Client: The target is an HD domain-containing protein, with this sequence: MLKGDFGGFPVDRLTHSLQTATLAHRDSQDEEYVVCALLHDIGDTLGSYNHADVAAVLLEPFVSAENHWMVKHHGVFQGYYFFHHMGMDRNLRDNYRDVPELFKRTAHFCEKYDAAAFDPDAETLPLAFFEPMVRRVFAEPKRTLYKAAFEKIG

The starting minibinder is: QRPVSLSSFDYKMNSIIVSPRIRAFLRAFGDDDDDDEVRDVLDALDAFKRAYNSDGDDDDAKEKRIDAFVALIKALLRFLASR

Predicted complex (target, then binder):
């Protein structure tokens, strides 16, 4: 793997993804959450506009509605930690205060794991460590909010 | 009759295969035949489409679908690392 300009960040995008997953894992988050953390930035191409949509599309069939929402919106929430350094509005996440449990979940993810995963000296578990978790999450379709509604119908 | 959750799963898997956002993402990088990581992602996506469309509900068919999807995930992560 070639190391180059990281778009101004101290670690490359794969290292960031592995660190985010490592932090969530060490903080005792469940396996599905850890896989979401690992994959949250898939589609990030050095400032691409809709990175969260690629990851969200891949994850949606396999993760809870809450985890899907978290991944889909993490970019707006992550902006609280760096948009002001770019002359942008850091408080765009406040548009989601009408969904307080989803707000809390996504803010926690960004504060504790995503924003913290830029340390070249921090523990970073290898992809091979997470692969069995990835296989288990994607092996079985997960229940969604819609499954509960469908069970009442059927 | 097919369970609704199984139908939702089939719909979601197809939405990955035909997703305009995934296609647009790949097209932003895709006309350069010299980019091995882009080619790997496109090959993995094709293999996933084939595994998704394969017949069967036995363990071999399910394992092939998982293997193809994991290969797609790995190709995307490697592509992410190359940038």
């Amino acid at each position: 793997m070639l190391k180059g300009d990281f778009g101004g960040f101290p670690v490359d995008r794969l290292t960031h993804s592995l660190q985010t997953a490592t932090l969530a894992h060490r903080d005792s988050q469940d396996e599905e959450y850890v896989v979401c953390a690992l994959l949250h930035d898939i589609g990030d191409t050095l400032g691409s506009y809709n990175h969260a949509d690629v990851a969200a599309v891949l994850l949606e069939p396999f993760v809870s509605a809450e985890n899907h929402w978290m991944v889909k919106h993490h970019g707006v929430f992550q902006g609280y930690y760096f948009f002001h350094h770019m002359g942008m509005d850091r408080n765009l996440r406040d548009n989601y205060r009408d969904v307080p449990e989803l707000f809390k979940r996504t803010a926690h993810f960004c504060e504790k794991y995503d924003a913290a995963a830029f340390d070249p000296d921090a523990e970073t578990l290898p992809l091979a460590f997470f692969e069995p978790m990835v296989r288990r999450v994607f092996a079985e379709p997960k229940r969604t909010l819609y499954k509960a509604a469908f069970e009442k119908i059927g | 009759q097919r369970p609704v959750s199984l139908s939702s799963f089939d719909y979601k898997m197809n939405s990955i295969i035909v997703s305009p956002r995934i296609r647009a993402f790949l097209r932003a990088f895709g006309d350069d035949d010299d980019d091995d990581e882009v080619r790997d992602v496109l090959d993995a996506l094709d293999a996933f489409k084939r595994a998704y469309n394969s017949d069967g509900d036995d363990d071999d068919a399910k394992e092939k679908r998982i293997d193809a999807f994991v290969a797609l995930i790995k190709a995307l992560l490697r592509f992410l690392a190359s940038r």

Consultant: Every structure and change in binding discussed here is a computational prediction, not an experimental observation.

Client: In the binder's first helix, Arg21 forms a salt bridge with the target's Asp53. What happens on changing arginine 21 to glutamate?

Consultant: The change is computed to be neutral, so the starting design remains the parent, the one to build on. Glu21 lies against the target's Asp53 and Val57 without the bridge, suggesting that this charge pair contributes little.

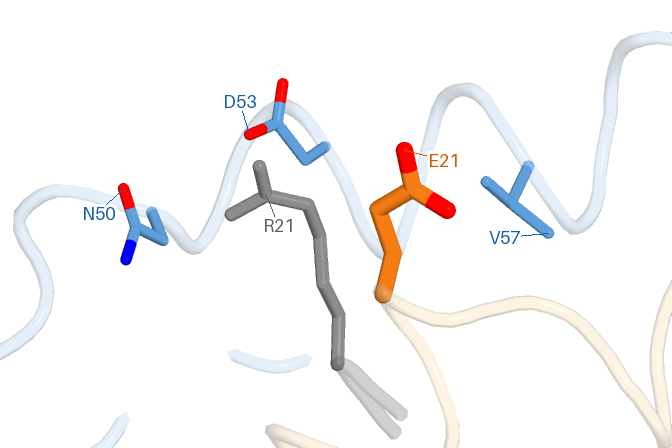
Arginine 21 to glutamate near target Asp53 and Val57, with the old side chain gray, the new one orange and target residues blue. Only one of the repeated predictions is pictured each time, with dashes for its possible hydrogen bonds; the text goes by what most predictions agree on, which may be fewer bonds.

Client: Asn14, in the same helix, has no steady target contact. How about asparagine 14 to tyrosine?

Consultant: That is computed to be strongly favorable, and this variant becomes the parent. Tyr14 packs against the target's Leu58, Pro61 and Phe62 and hydrogen bonds to the Leu58 backbone. The ring probably covers this nonpolar patch as a small, polar asparagine cannot.

The binder also repositions. Its Leu6, Met13 and Val18 now reach the target's Pro141, Tyr146 and Leu58, respectively, while its Lys12 leaves Pro61, Met13 leaves Phe62 and Ile16 leaves Leu58.

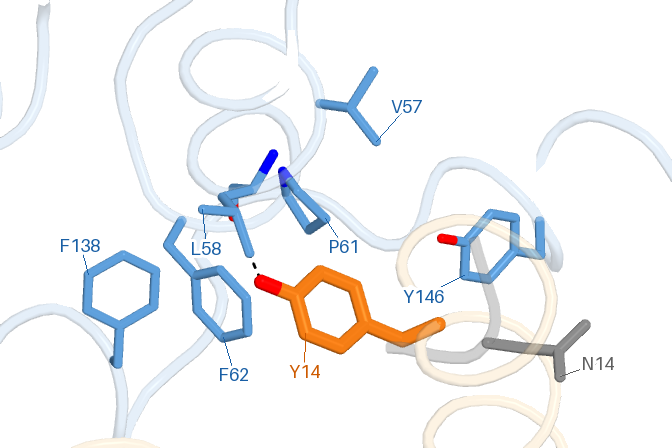
Asparagine 14 to tyrosine, with target Leu58, Pro61 and Phe62.

Client: The binder's last residue only grazes the target's Leu2 and Lys3. What about arginine 83 to glutamine?

Consultant: It is computed to make no real difference. Gln83 has no lasting contact, and those glancing touches seem dispensable.

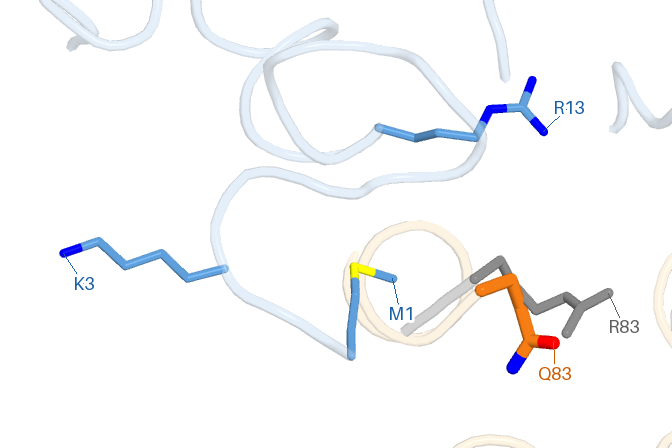
Arginine 83 to glutamine, with target Met1, Lys3 and Arg13.

Client: In the binder's third helix, Leu80 rests on the target's Arg13. And leucine 80 to methionine?

Consultant: The variant is computed to be on a par with the parent. Met80 keeps Arg13 and adds the target's Asp41 and Ile42, but the binder's Leu76 loses Ile42, so the contacts may simply be redistributed.

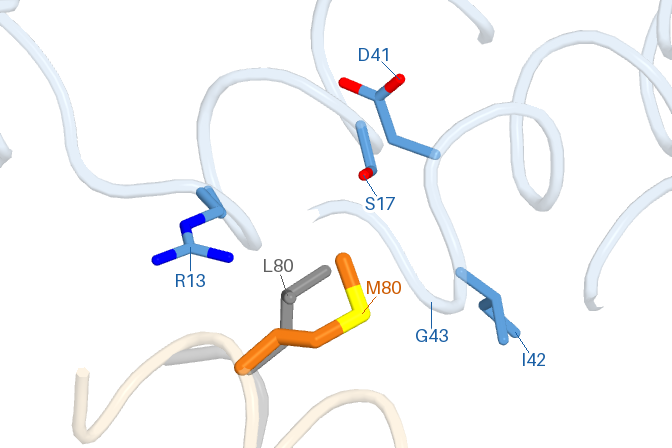
Leucine 80 to methionine, with target Arg13, Asp41 and Ile42.

Client: Phe69, also in the third helix, packs against the target's Leu58 and Phe138. What does phenylalanine 69 to arginine do?

Consultant: It is computed to be unfavorable. Arg69 touches the target's Phe62 and Phe138 and hydrogen bonds to the Phe138 backbone, but gives up Leu58. The binder's Ile66 also loses Phe138. Despite new contacts elsewhere, a charged group is probably a poor substitute for a ring among these hydrophobic residues.

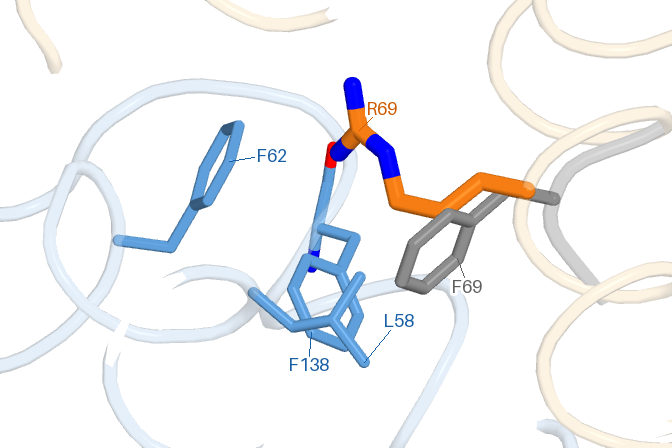
Phenylalanine 69 to arginine, with target Leu58, Phe62 and Phe138.

Client: Phe9 in the first helix meets the target's Tyr146 and Phe150. What if we change phenylalanine 9 to leucine?

Consultant: The computed effect is neutral. Leu9 holds on to neither ring, so this aromatic cluster apparently matters less than its appearance suggests.

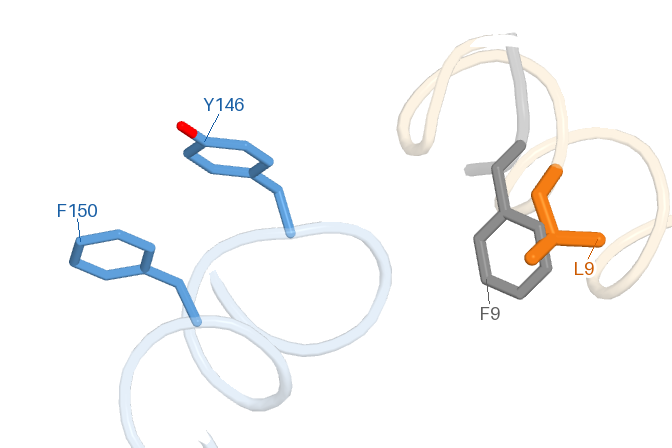
Phenylalanine 9 to leucine, with target Tyr146 and Phe150.

Client: Farther along that helix, Phe25 lies over the target's Gly43. How does phenylalanine 25 to serine fare?

Consultant: This is computed to leave binding about the same. Ser25 still touches Gly43 and hydrogen bonds to its backbone, while the binder's Ile73 picks up the target's Ile42. These gains may offset the missing ring.

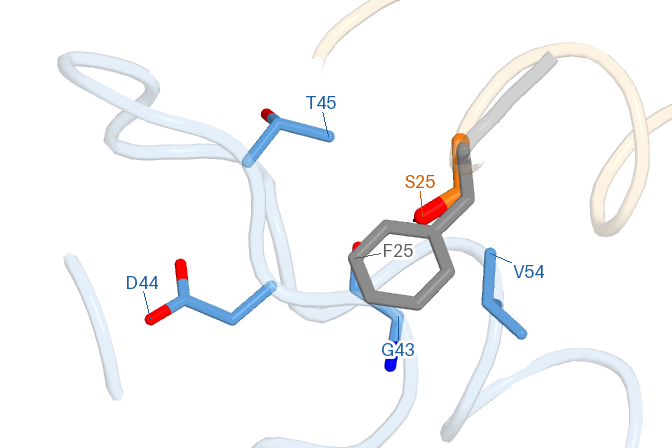
Phenylalanine 25 to serine, with target Gly43, Thr45 and Val54.

Client: Met13 in the first helix contacts the target's Tyr146. What about methionine 13 to tyrosine?

Consultant: The change is computed to be strongly unfavorable. Tyr13 keeps Tyr146, reaches the target's Pro61 and hydrogen bonds to its Val57 backbone. However, the binder shifts, its Ile16 meeting the target's Phe150 and its Tyr14 losing Pro61. The new ring plausibly competes with Tyr14 for the same surface.

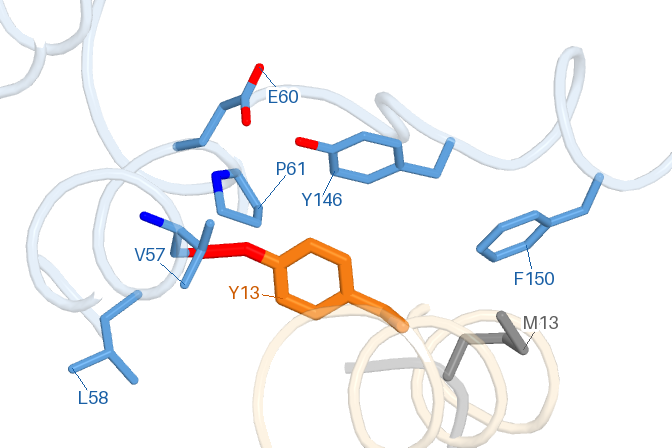
Methionine 13 to tyrosine, with target Val57, Pro61 and Tyr146.

Client: Back to the binder's Phe9, against target Tyr146 and Phe150. What of phenylalanine 9 to methionine?

Consultant: That is computed to be neutral. Met9 retains only Tyr146. As with leucine, the implication is that this position needs no ring.

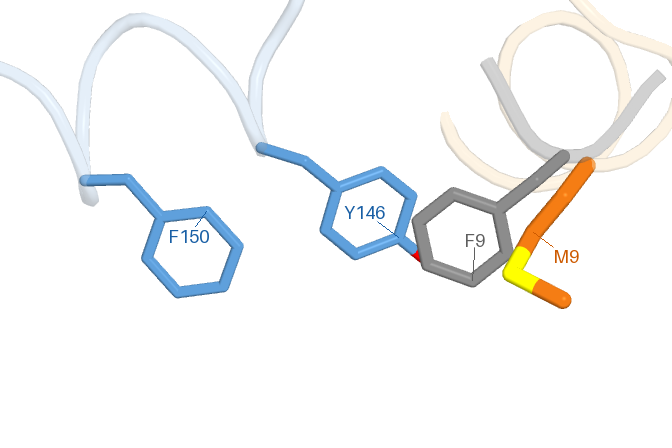
Phenylalanine 9 to methionine, with target Tyr146 and Phe150.

Client: The binder's Tyr14 covers target Leu58, Pro61 and Phe62, and hydrogen bonds to the Leu58 backbone. What happens with tyrosine 14 to phenylalanine?

Consultant: Binding is computed to be essentially unchanged, and the parent keeps tyrosine. Phe14 preserves the packing without the hydrogen bond, and the binder's Phe69 and Ile73 gain the target's Phe62 and Phe138, respectively. The benefit at position 14 therefore seems to come mainly from the ring.

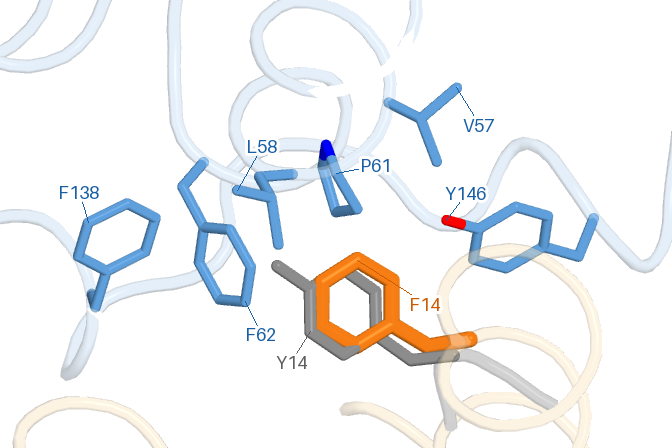
Tyrosine 14 to phenylalanine, with target Leu58, Pro61 and Phe62.

Client: Val4, in the binder's opening loop, has no stable contact. And valine 4 to isoleucine?

Consultant: The variant is computed to be level with the parent. Ile4 packs on the target's Lys142 and Arg143 and forms a backbone-to-backbone hydrogen bond with its Pro141. The binder's Asp10 also hydrogen bonds to target Tyr146. Ordering a flexible end may cost about what such contacts return.

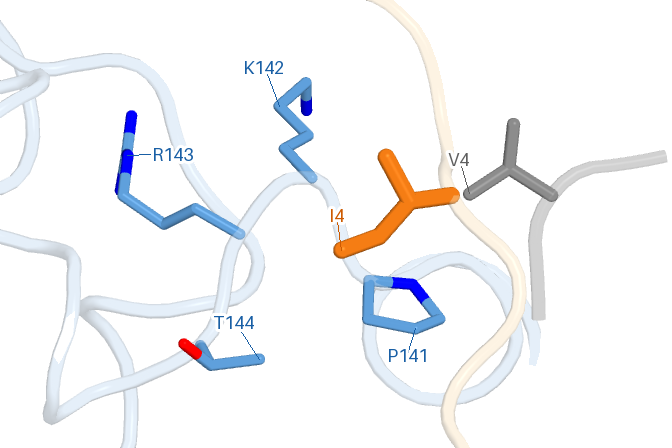
Valine 4 to isoleucine, with target Pro141, Lys142 and Arg143.

Client: Leu77 in the third helix sits among the target's Leu14, Ile42 and Leu127. What does leucine 77 to tyrosine give?

Consultant: An outcome computed to be neutral. Tyr77 keeps Leu14 and Ile42, trades Leu127 for the target's Ser17 and Leu39, and hydrogen bonds to its Leu38 backbone. The pocket seems to accept a larger, mostly nonpolar side chain without rewarding it.

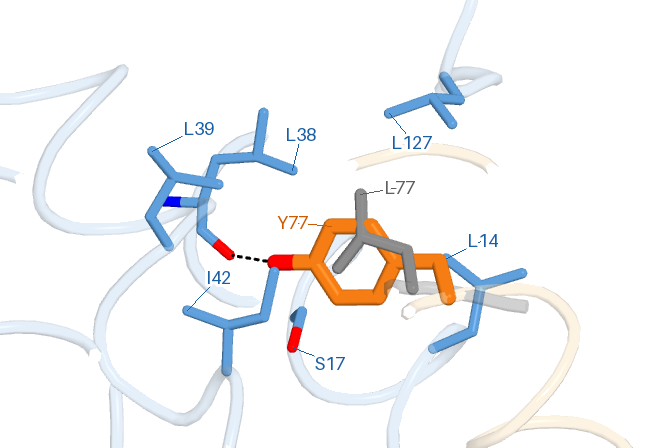
Leucine 77 to tyrosine, with target Leu14, Ser17, Leu38, Leu39 and Ile42.

Client: Returning to the binder's Tyr14, on target Leu58, Pro61 and Phe62, how about tyrosine 14 to tryptophan?

Consultant: This one is computed to be unfavorable. Trp14 touches the same residues, with its hydrogen bond going to the target's Val57 backbone instead of Leu58. The contacts alone do not explain the drop. Since phenylalanine serves without that bond, the bulkier double ring may just fit less well.

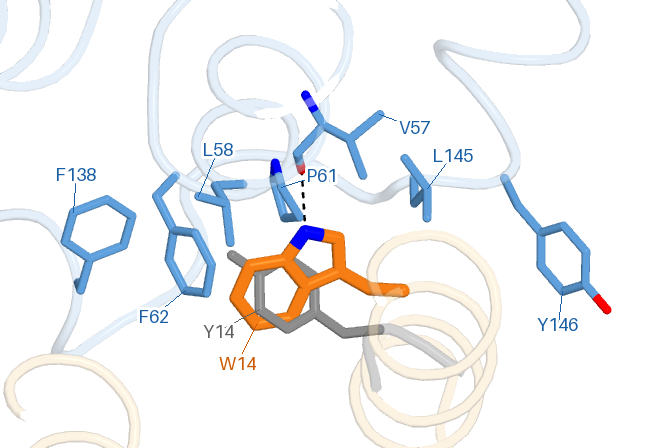
Tyrosine 14 to tryptophan, with target Val57, Leu58, Pro61 and Phe62.

Client: One helical turn on, Val18 packs against the target's Leu58. What about valine 18 to glycine?

Consultant: It is computed to be highly unfavorable. Gly18 makes no steady contact, and the binder moves. Its Leu6 and Met13 leave the target's Pro141 and Tyr146, and its Tyr14 loses the hydrogen bond to Leu58. Its Lys12 and Ile16 return to their starting partners, target Pro61 and Leu58. Glycine removes a nonpolar support and tends to loosen helices, and either could undo the parent's arrangement.

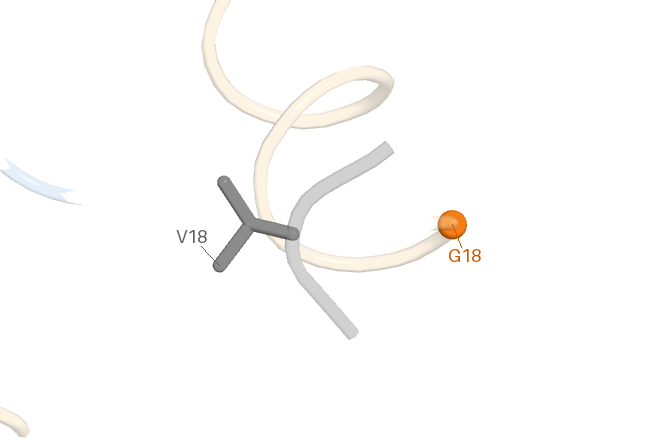
Valine 18 to glycine in the binder, with no target residue close enough to be drawn.

Client: The binder's terminal Arg83 brushes target Leu2 and Lys3. What comes of arginine 83 to lysine?

Consultant: The change is computed to have no appreciable effect. Lys83 finds no steady partner, although far away the binder's Met13 and Tyr14 gain target Phe150 and Tyr146. With or without a charge, this end seems to matter little.

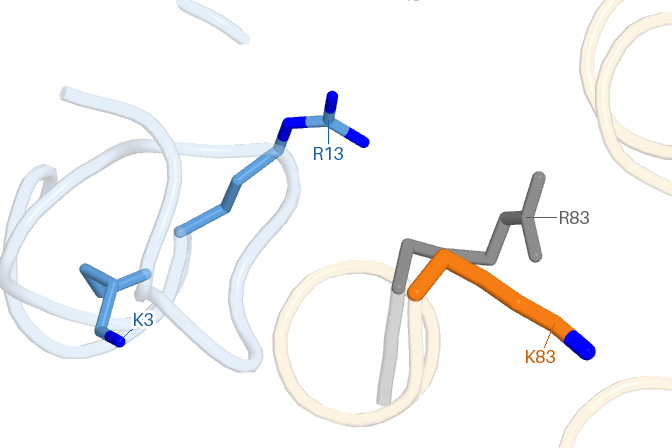
Arginine 83 to lysine, with target Lys3 and Arg13.

Client: Ile17 in the first helix only just reaches the target's Val57. And isoleucine 17 to tryptophan?

Consultant: That is computed to be neutral. Trp17 spreads across the target's Val57, Leu145, Ala149 and Lys152. Why this extra packing brings no gain is not evident from the contacts.

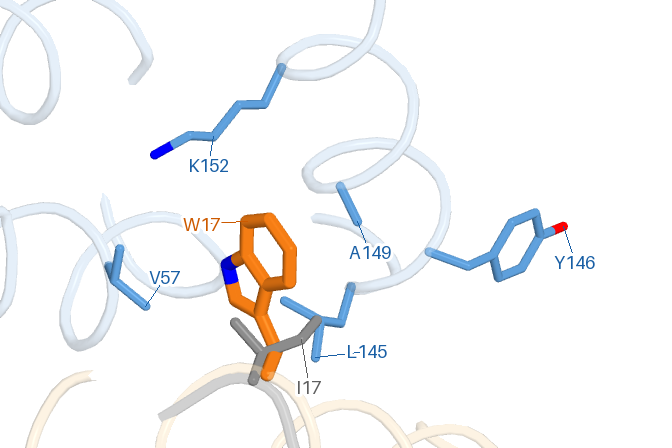
Isoleucine 17 to tryptophan, with target Val57, Leu145, Ala149 and Lys152.

Client: Ile66 in the third helix lies against the target's Arg135, Phe138 and Ala139. How does isoleucine 66 to arginine compare?

Consultant: The variant is computed to be unfavorable. Arg66 keeps only Ala139. The likely costs are lost hydrophobic packing on Phe138 and a positive charge placed near the target's Arg135.

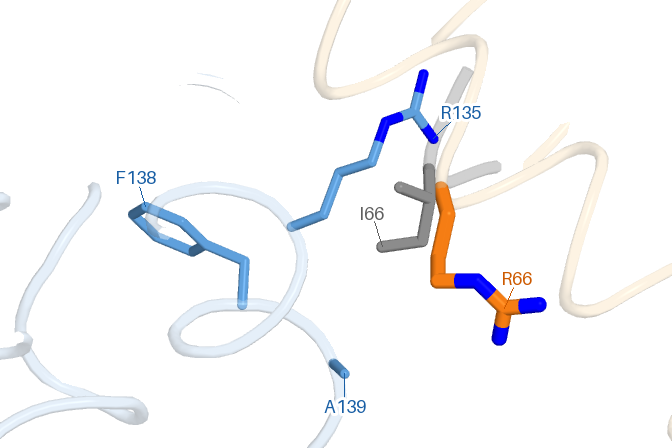
Isoleucine 66 to arginine, with target Arg135, Phe138 and Ala139.

Client: Take the binder's Leu77 again, among target Leu14, Ile42 and Leu127. What about leucine 77 to arginine?

Consultant: It is computed to be severely unfavorable. No reliable bound arrangement emerges, so new contacts cannot be described. Because tyrosine fits, the trouble is probably burying a charge in a hydrophobic pocket, more than size.

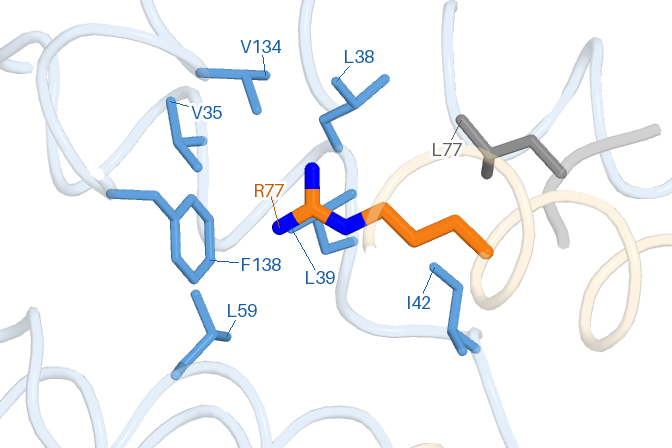
Leucine 77 to arginine, overlaid on the parent complex, with target Leu38, Leu39 and Ile42.

Client: Ser8 in the first helix has no steady target contact. What does serine 8 to isoleucine do?

Consultant: The change is computed to be favorable, and it is kept. Ile8 makes no steady contact either, and the binder's Met13 loses the target's Tyr146, so the contacts do not account for the gain. An effect on the binder's own shape is possible, but speculative.

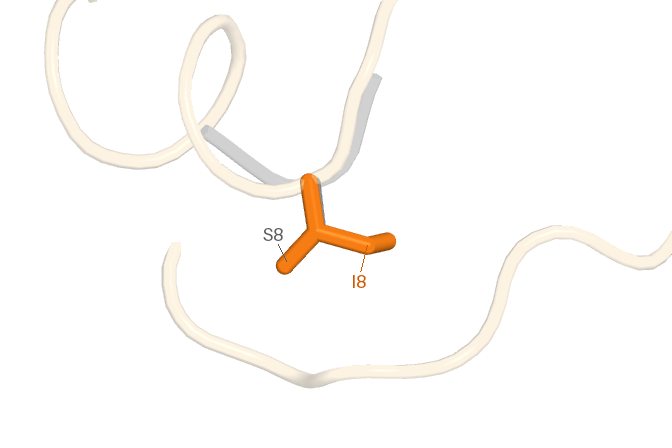
Serine 8 to isoleucine in the binder, with no target residue close enough to be drawn.

Client: Which design is best overall?

Consultant: The one combining asparagine 14 to tyrosine with serine 8 to isoleucine. Its interface is confidently modelled, and it is predicted to bind far better than the starting design. Its sequence is: QRPVSLSIFDYKMYSIIVSPRIRAFLRAFGDDDDDDEVRDVLDALDAFKRAYNSDGDDDDAKEKRIDAFVALIKALLRFLASR

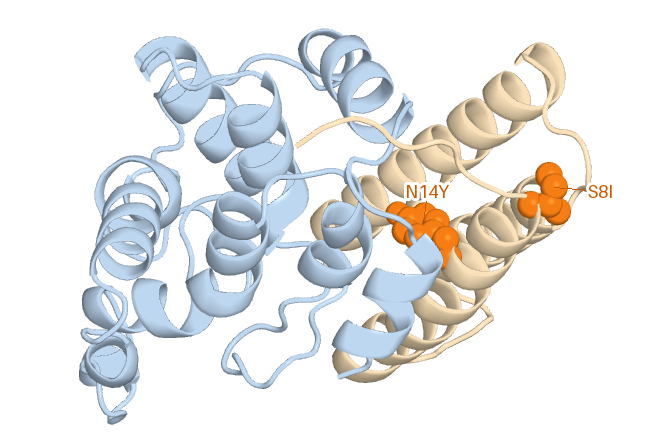
The whole final complex, with the target pale blue, the binder pale orange and the side chains differing from the start as orange spheres.

Client: What does this target want from a binder?

Consultant: The predictions favor well-fitted nonpolar side chains on two helices. In the first, they favor tyrosine or phenylalanine at position 14, over the target's Leu58, Pro61 and Phe62, supported by the binder's Val18 on Leu58. Isoleucine is preferred to serine at position 8, for unclear reasons.

In the third helix, they favor hydrophobic Ile66 and Phe69 against the target's Phe138, and leucine or tyrosine at position 77 in the pocket by its Leu14 and Ile42. The binder's Asp67 and Lys74 form salt bridges with target Arg135 and Glu131, though their value is untested.

Binder positions 4, 9, 17, 21, 25, 80 and 83 tolerate the changes tried, and extra contacts alone promise no gain. The predictions argue against arginine at 66, 69 or 77, tyrosine at 13, tryptophan at 14 and glycine at 18.